Interviewer: The target is a DUF2018 family protein from Campylobacter.

Target sequence: MDLLDEMLNHSPKEKFLQMLKHANSGAVERVMENFIKEHIALNELLESKGVDEEEIELYKMEKDYLLEERMNDYFIELTAKILGHGE

Starting minibinder sequence: PSPRDKRSFRRLIKDSRKIVENHPENAIDVLELLALFLKSHPEFAERLSKYAEFVLKKAKELKDANDKEAVKILYNGIKKLIKYFTEIANQ

Designer: Every structure and binding effect here is a prediction from computer-generated interfaces, not a measurement.

Interviewer: The first design substitutes R4E in the binder's first helix. R4 lies against the target's R70, putting two positive charges close together. What happens?

Designer: Predicted binding is essentially unchanged, so the starting design remains the reference for comparison. E4 still rests against R70. Removing the like-charge pairing brings no evident gain, perhaps because exposed, flexible side chains can already keep their charges apart.

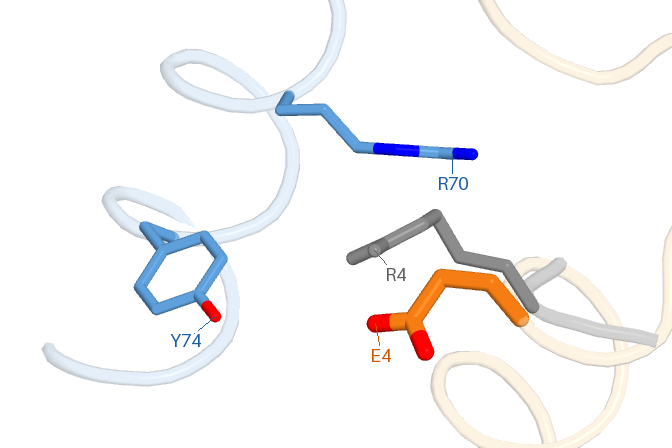
Binder substitution R4E near the target's R70 and Y74, with the old side chain gray, the new one orange and target residues blue. Only one of the repeated predictions is pictured each time, with dashes for its possible hydrogen bonds; the text follows the consensus of the predictions, so the two can differ.

Interviewer: What about I19L with L33T? In the binder's first helix, I19 touches the target's A80 and L83. In the second, L33 touches the target's I76, T79 and A80.

Designer: The pair is predicted to diminish binding sharply, and no reliable bound arrangement emerges. Threonine is shorter and more polar than leucine, so it may cover this hydrophobic patch poorly, but I19L could also contribute.

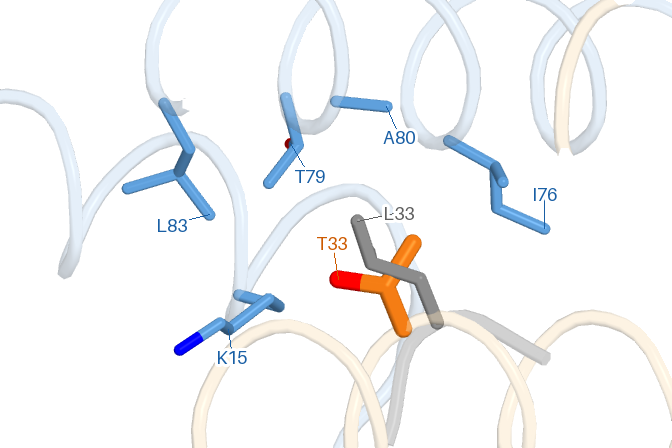
Binder substitution L33T with the target's K15, I76, T79, A80 and L83.

Interviewer: Suppose L33Q comes with L12M, in the first helix. Both of these binder leucines contact the target's I76.

Designer: Predicted binding is far weaker, and the model cannot place the binder with confidence. Glutamine would bring a polar amide to a largely nonpolar surface, while methionine is more flexible than leucine. Either could loosen the fit around I76.

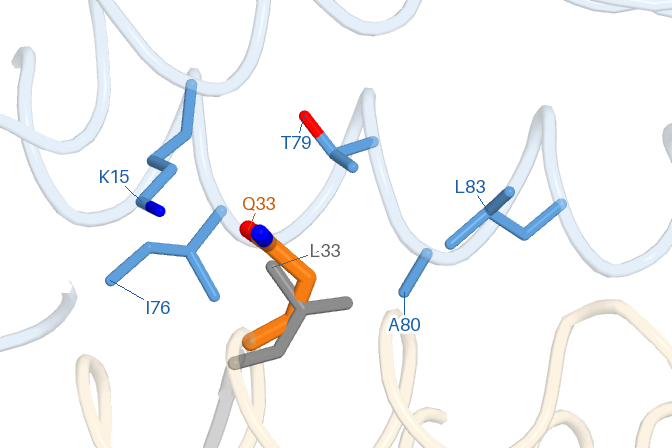
Binder substitution L33Q with the target's K15, I76, T79, A80 and L83.

Interviewer: And I19L with L33V, at the same two positions flanking the target's A80?

Designer: This design is much less likely to bind, by the model, and its placement is uncertain too. Keeping both residues hydrophobic is not enough. Reach and shape probably matter, since valine is shorter and leucine branches differently from isoleucine, though the two effects cannot be separated.

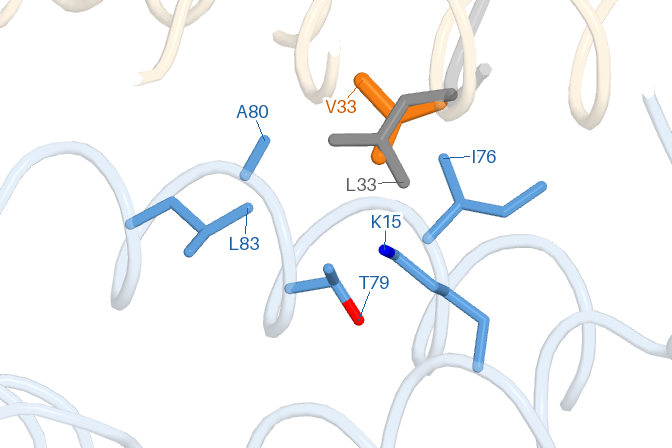
Binder substitution L33V with the target's K15, I76, T79, A80 and L83.

Interviewer: Next come I28L and E53F. The binder's I28, in the second helix, has no consistent target contact. Its E53, in the third, touches the target's L4 and sits near the negative D2.

Designer: Together they are predicted to boost binding, and this design becomes the reference. F53 lies against the target's L3 and L4, although the binder's L56 loses touch with L4. L28 still makes no consistent contact. Trading a repelled charge for a ring beside two leucines is a plausible explanation, but neither substitution appears alone.

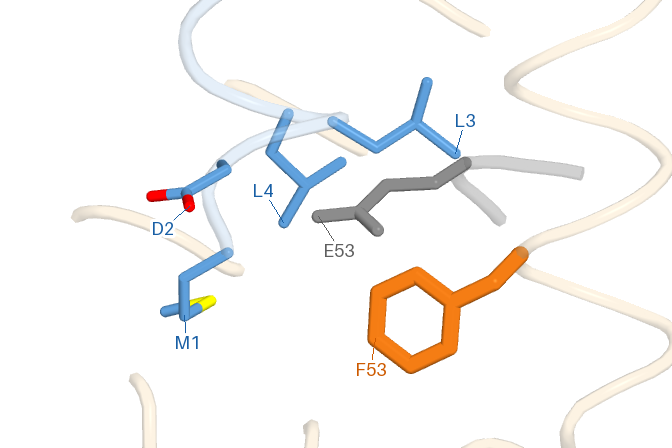
Binder substitution E53F with the target's M1, D2, L3 and L4.

Interviewer: How does L36W fare? The binder's L36, in the second helix, sits among the target's L8, P12, K15 and I76.

Designer: It is expected to reduce affinity. W36 keeps L8, P12 and I76, adds the target's H10 and S11, and hydrogen-bonds to the H10 backbone, but loses K15. More contacts need not mean a better fit, and the large ring may sit awkwardly in a space suited to leucine.

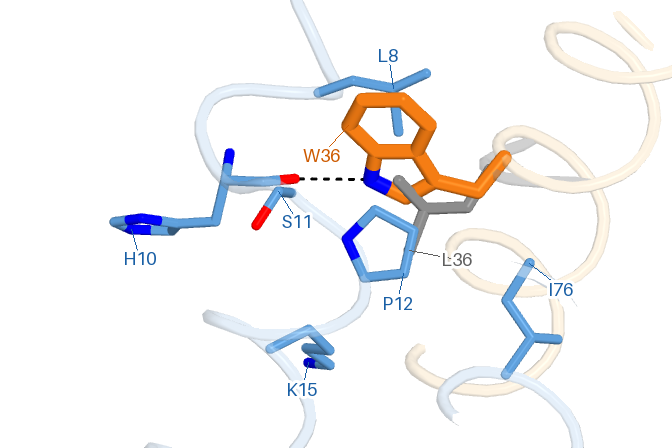
Binder substitution L36W with the target's L8, H10, S11, P12, K15 and I76.

Interviewer: What if L36W is joined by K80L? The binder's K80, in the fourth helix, has no stable contact with the target.

Designer: Predicted binding is again weaker than for the reference. W36 makes the same contacts as before, and L80 finds no lasting partner, so it apparently does little to offset the tryptophan.

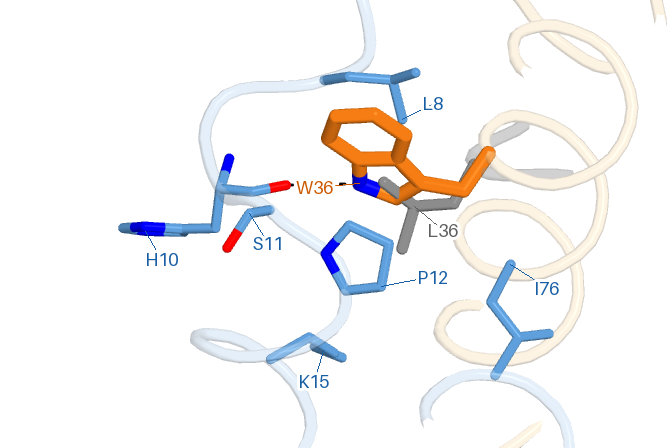
Binder substitution L36W, from the design with K80L, beside the target's L8, H10, S11, P12, K15 and I76.

Interviewer: Also in the binder's fourth helix is A70, which has no regular target contact. What does A70L do?

Designer: It is expected to enhance affinity, and joins I28L and E53F in the reference. L70 makes no regular target contact either. Elsewhere, the binder's D15 now packs against the target's K81, while its A35 loses packing with the target's L8 and its K39 loses a salt bridge to the target's D5. These shifts don't explain the gain. Leucine might brace the binder's own helices, but that is conjecture.

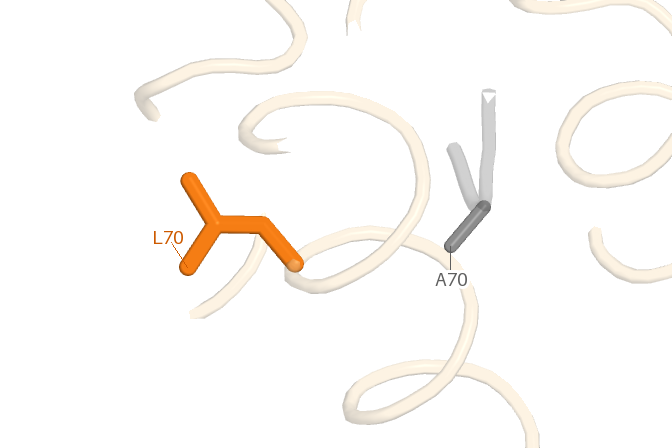
Binder substitution A70L, with the old binder overlaid on the new pose and no target residue close enough to draw.

Interviewer: In this reference, the binder's L36 touches the target's P12, K15 and I76. What does L36W do here?

Designer: It is expected to hurt considerably. W36 reaches H10, S11, P12 and I76, without K15 or the backbone hydrogen bond. The binder's H23 and N26 gain contacts with the target's G84 and L83, but these apparently cannot make up for a poor fit at position 36.

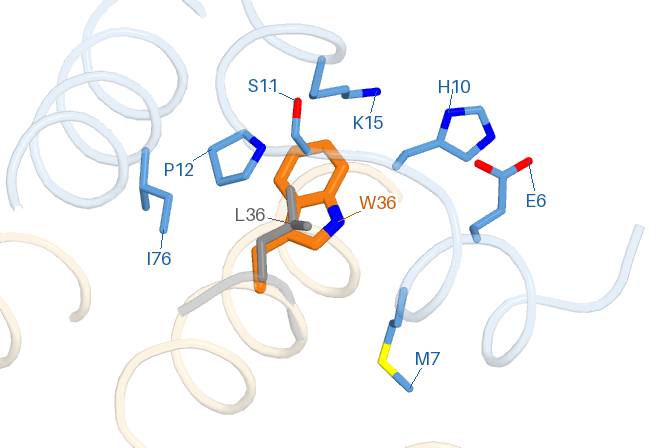
Binder substitution L36W with the target's E6, M7, H10, S11, P12, K15 and I76.

Interviewer: And R4E on this reference, where the binder's R4 still lies against the target's R70?

Designer: This time it is predicted to diminish binding. E4 stays against R70 and hydrogen-bonds to the target's Y74, while the binder's D15 loses its packing with the target's K81. The contacts offer no clear reason for the decline, but in neither setting does reversing this charge pay off.

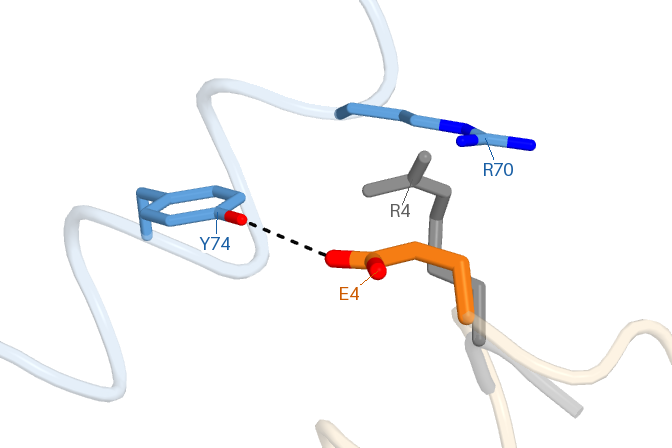
Binder substitution R4E with the target's R70 and Y74.

Interviewer: What about R4E and L36W together, replacing the binder's arginine beside the target's R70 and its leucine beside P12, K15 and I76?

Designer: Predicted binding is much weaker. E4 touches R70, and W36 spreads across L8, H10, S11, P12 and I76, with the hydrogen bond to the H10 backbone. The binder's R11 and N26 add packing with the target's E77 and L83. Tryptophan alone causes a large drop on this reference, so it probably accounts for much of this one.

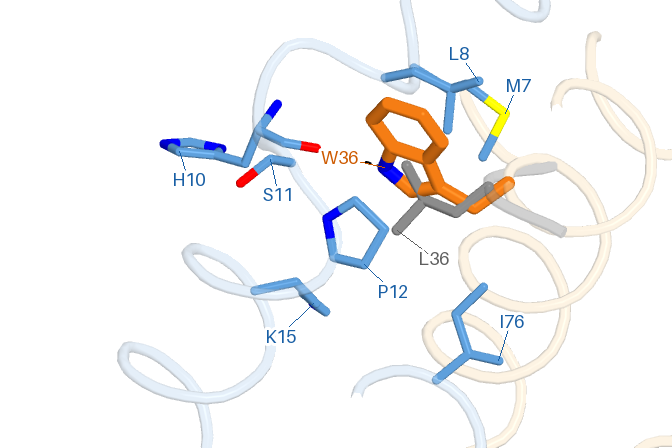
Binder substitution L36W, from the design with R4E, beside the target's M7, L8, H10, S11, P12, K15 and I76.

Interviewer: The binder's Y84, in the fourth helix, rests on the target's L4. What is the effect of Y84F?

Designer: The design is less likely to bind, by the model. F84 has no persistent target contact, although the binder's N26 gains packing with the target's L83 and its E32 hydrogen-bonds to the target's H10. Only a hydroxyl is removed, so that group may supply reach or help orient the ring.

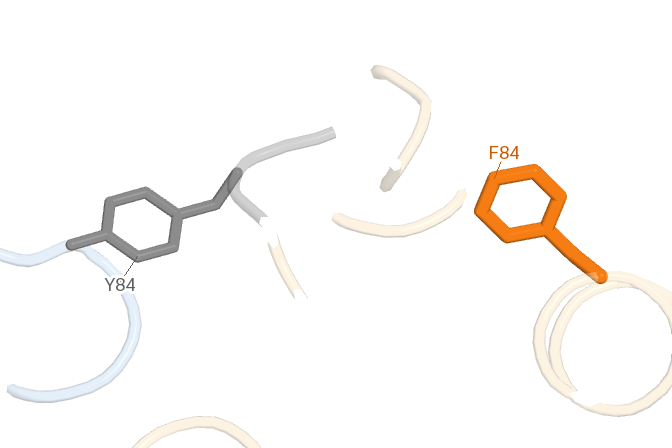
Binder substitution Y84F, with the old binder overlaid on the new pose and no target residue close enough to draw.

Interviewer: Consider I19F with A35F. The binder's I19 contacts the target's A80 and L83, while its A35, in the second helix, only grazes the target's L4 and L8.

Designer: The pair is expected to reduce affinity greatly, and the model finds no convincing complex. One or both rings may be too bulky to let the helices settle against the target.

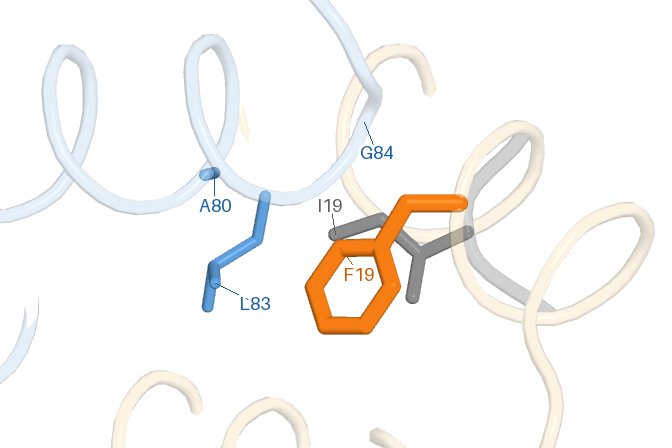
Binder substitution I19F with the target's A80, L83 and G84.

Interviewer: How about R11F with L36S? The binder's R11, in the first helix, forms a salt bridge with the target's E77, and its L36 meets the target's P12, K15 and I76.

Designer: Predicted binding is far weaker. F11 hardly reaches E77, and S36 touches I76 and hydrogen-bonds to K15 but loses P12. Despite small gains elsewhere, the binder's I19 leaves the target's A80, and its D29 loses its salt bridge to K15. Lost charge pairing and reduced hydrophobic cover could both be responsible.

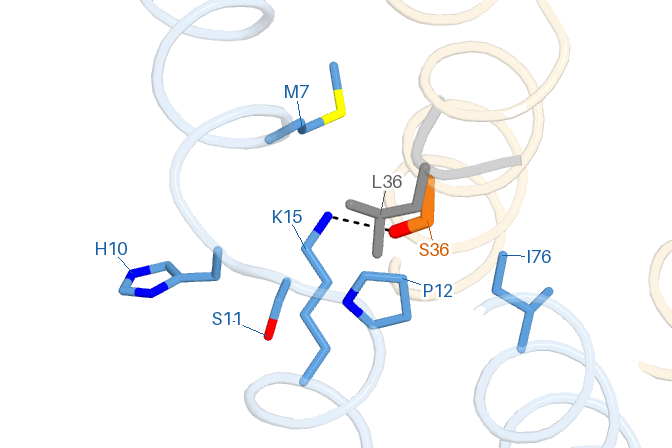
Binder substitution L36S with the target's M7, H10, S11, P12, K15 and I76.

Interviewer: Now take N26M with S40Y. The binder's N26, in the loop after the first helix, hydrogen-bonds to the backbone of the target's L83. Its S40, in the second helix, has no consistent contact.

Designer: They are predicted to diminish binding substantially. M26 touches L83 without the hydrogen bond, and Y40 reaches the target's P12 and N72. The binder's H23 loses packing with the target's G84, and its D29 with K15 and L83. Losing the loop's anchor or wedging in a tyrosine could each shift the binder.

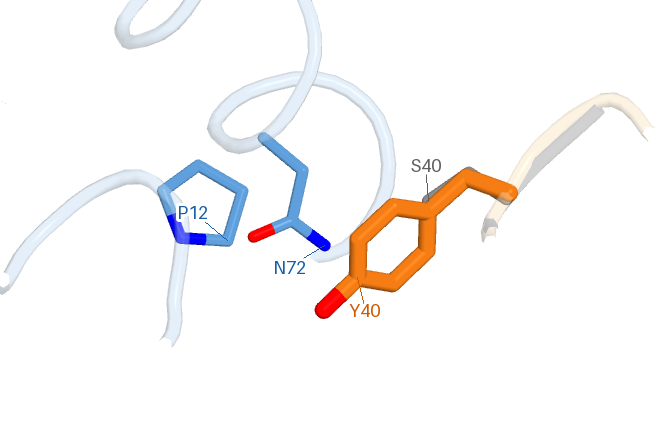
Binder substitution S40Y with the target's P12 and N72.

Interviewer: What does L36F do on its own, in place of the binder's leucine against the target's P12, K15 and I76?

Designer: It is expected to hurt a great deal. F36 keeps all three contacts and adds the target's H10 and S11, so a lost partner is not the explanation. As with tryptophan, a rigid aromatic ring probably fits less well than leucine.

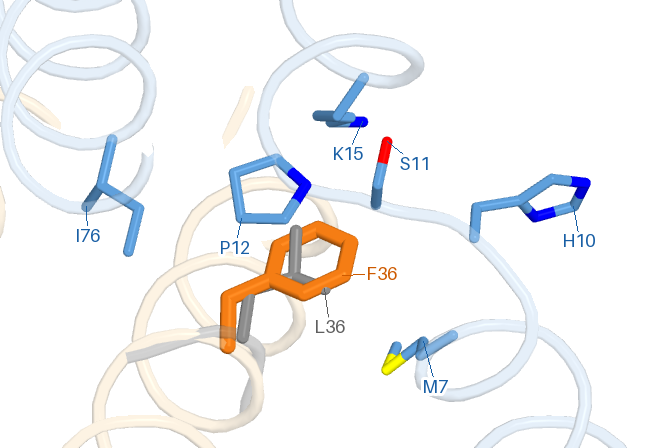
Binder substitution L36F with the target's M7, H10, S11, P12, K15 and I76.

Interviewer: And N22E? The binder's N22, in the first helix, hydrogen-bonds to the target's E87.

Designer: Predicted binding stays about the same, and the reference is kept. E22 makes no stable target contact, while the binder's K18 gains a hydrogen bond to the backbone of the target's G84. The N22 bond seems dispensable, or is perhaps compensated.

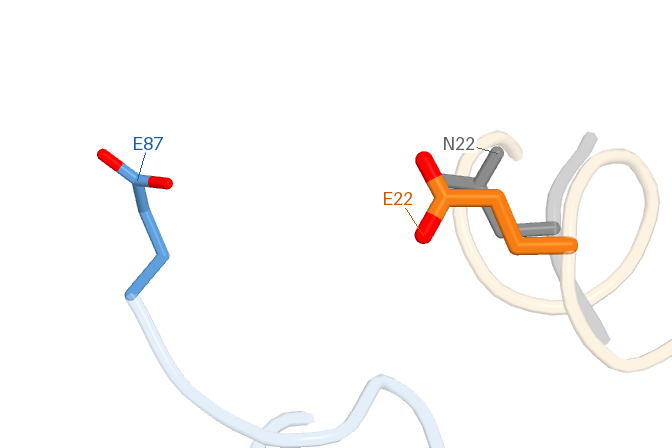
Binder substitution N22E with the target's E87.

Interviewer: Which design is best overall?

Designer: The one carrying I28L, E53F and A70L. Its predicted binding is far stronger than the starting design's, with a confidently modelled interface. Yet none of the three new residues keeps a consistent target contact there, even F53, so their benefit may be indirect.

Final sequence: PSPRDKRSFRRLIKDSRKIVENHPENALDVLELLALFLKSHPEFAERLSKYAFFVLKKAKELKDANDKELVKILYNGIKKLIKYFTEIANQ

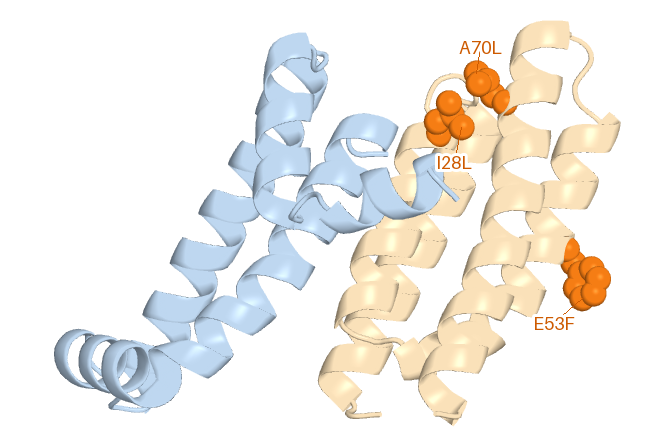
The whole final complex, with the target pale blue, the binder pale orange and side chains that differ from the start as orange spheres.

Interviewer: What does this target want from a binder?

Designer: The predictions favor aliphatic side chains of the right shape over the target's I76, T79, A80 and L83, supplied by the binder's L12, I19 and L33, although those positions change only in pairs. The clearest preference is for leucine at binder position 36, against the target's P12, K15 and I76. Tyrosine is also preferred to phenylalanine at binder position 84, beside the target's L4.

Around that core, the modelled interface uses polar partners: the binder's R11 for the target's E77, its D29 and E32 for K15, its H41 for D73, and its N26 for the L83 backbone. The predictions favor keeping these, along with L28, F53 and L70. They argue against aromatic rings at binder position 36, shorter or polar residues at 33, and reversing the charge at 4, and they give no reason to prize extra contacts over a good fit.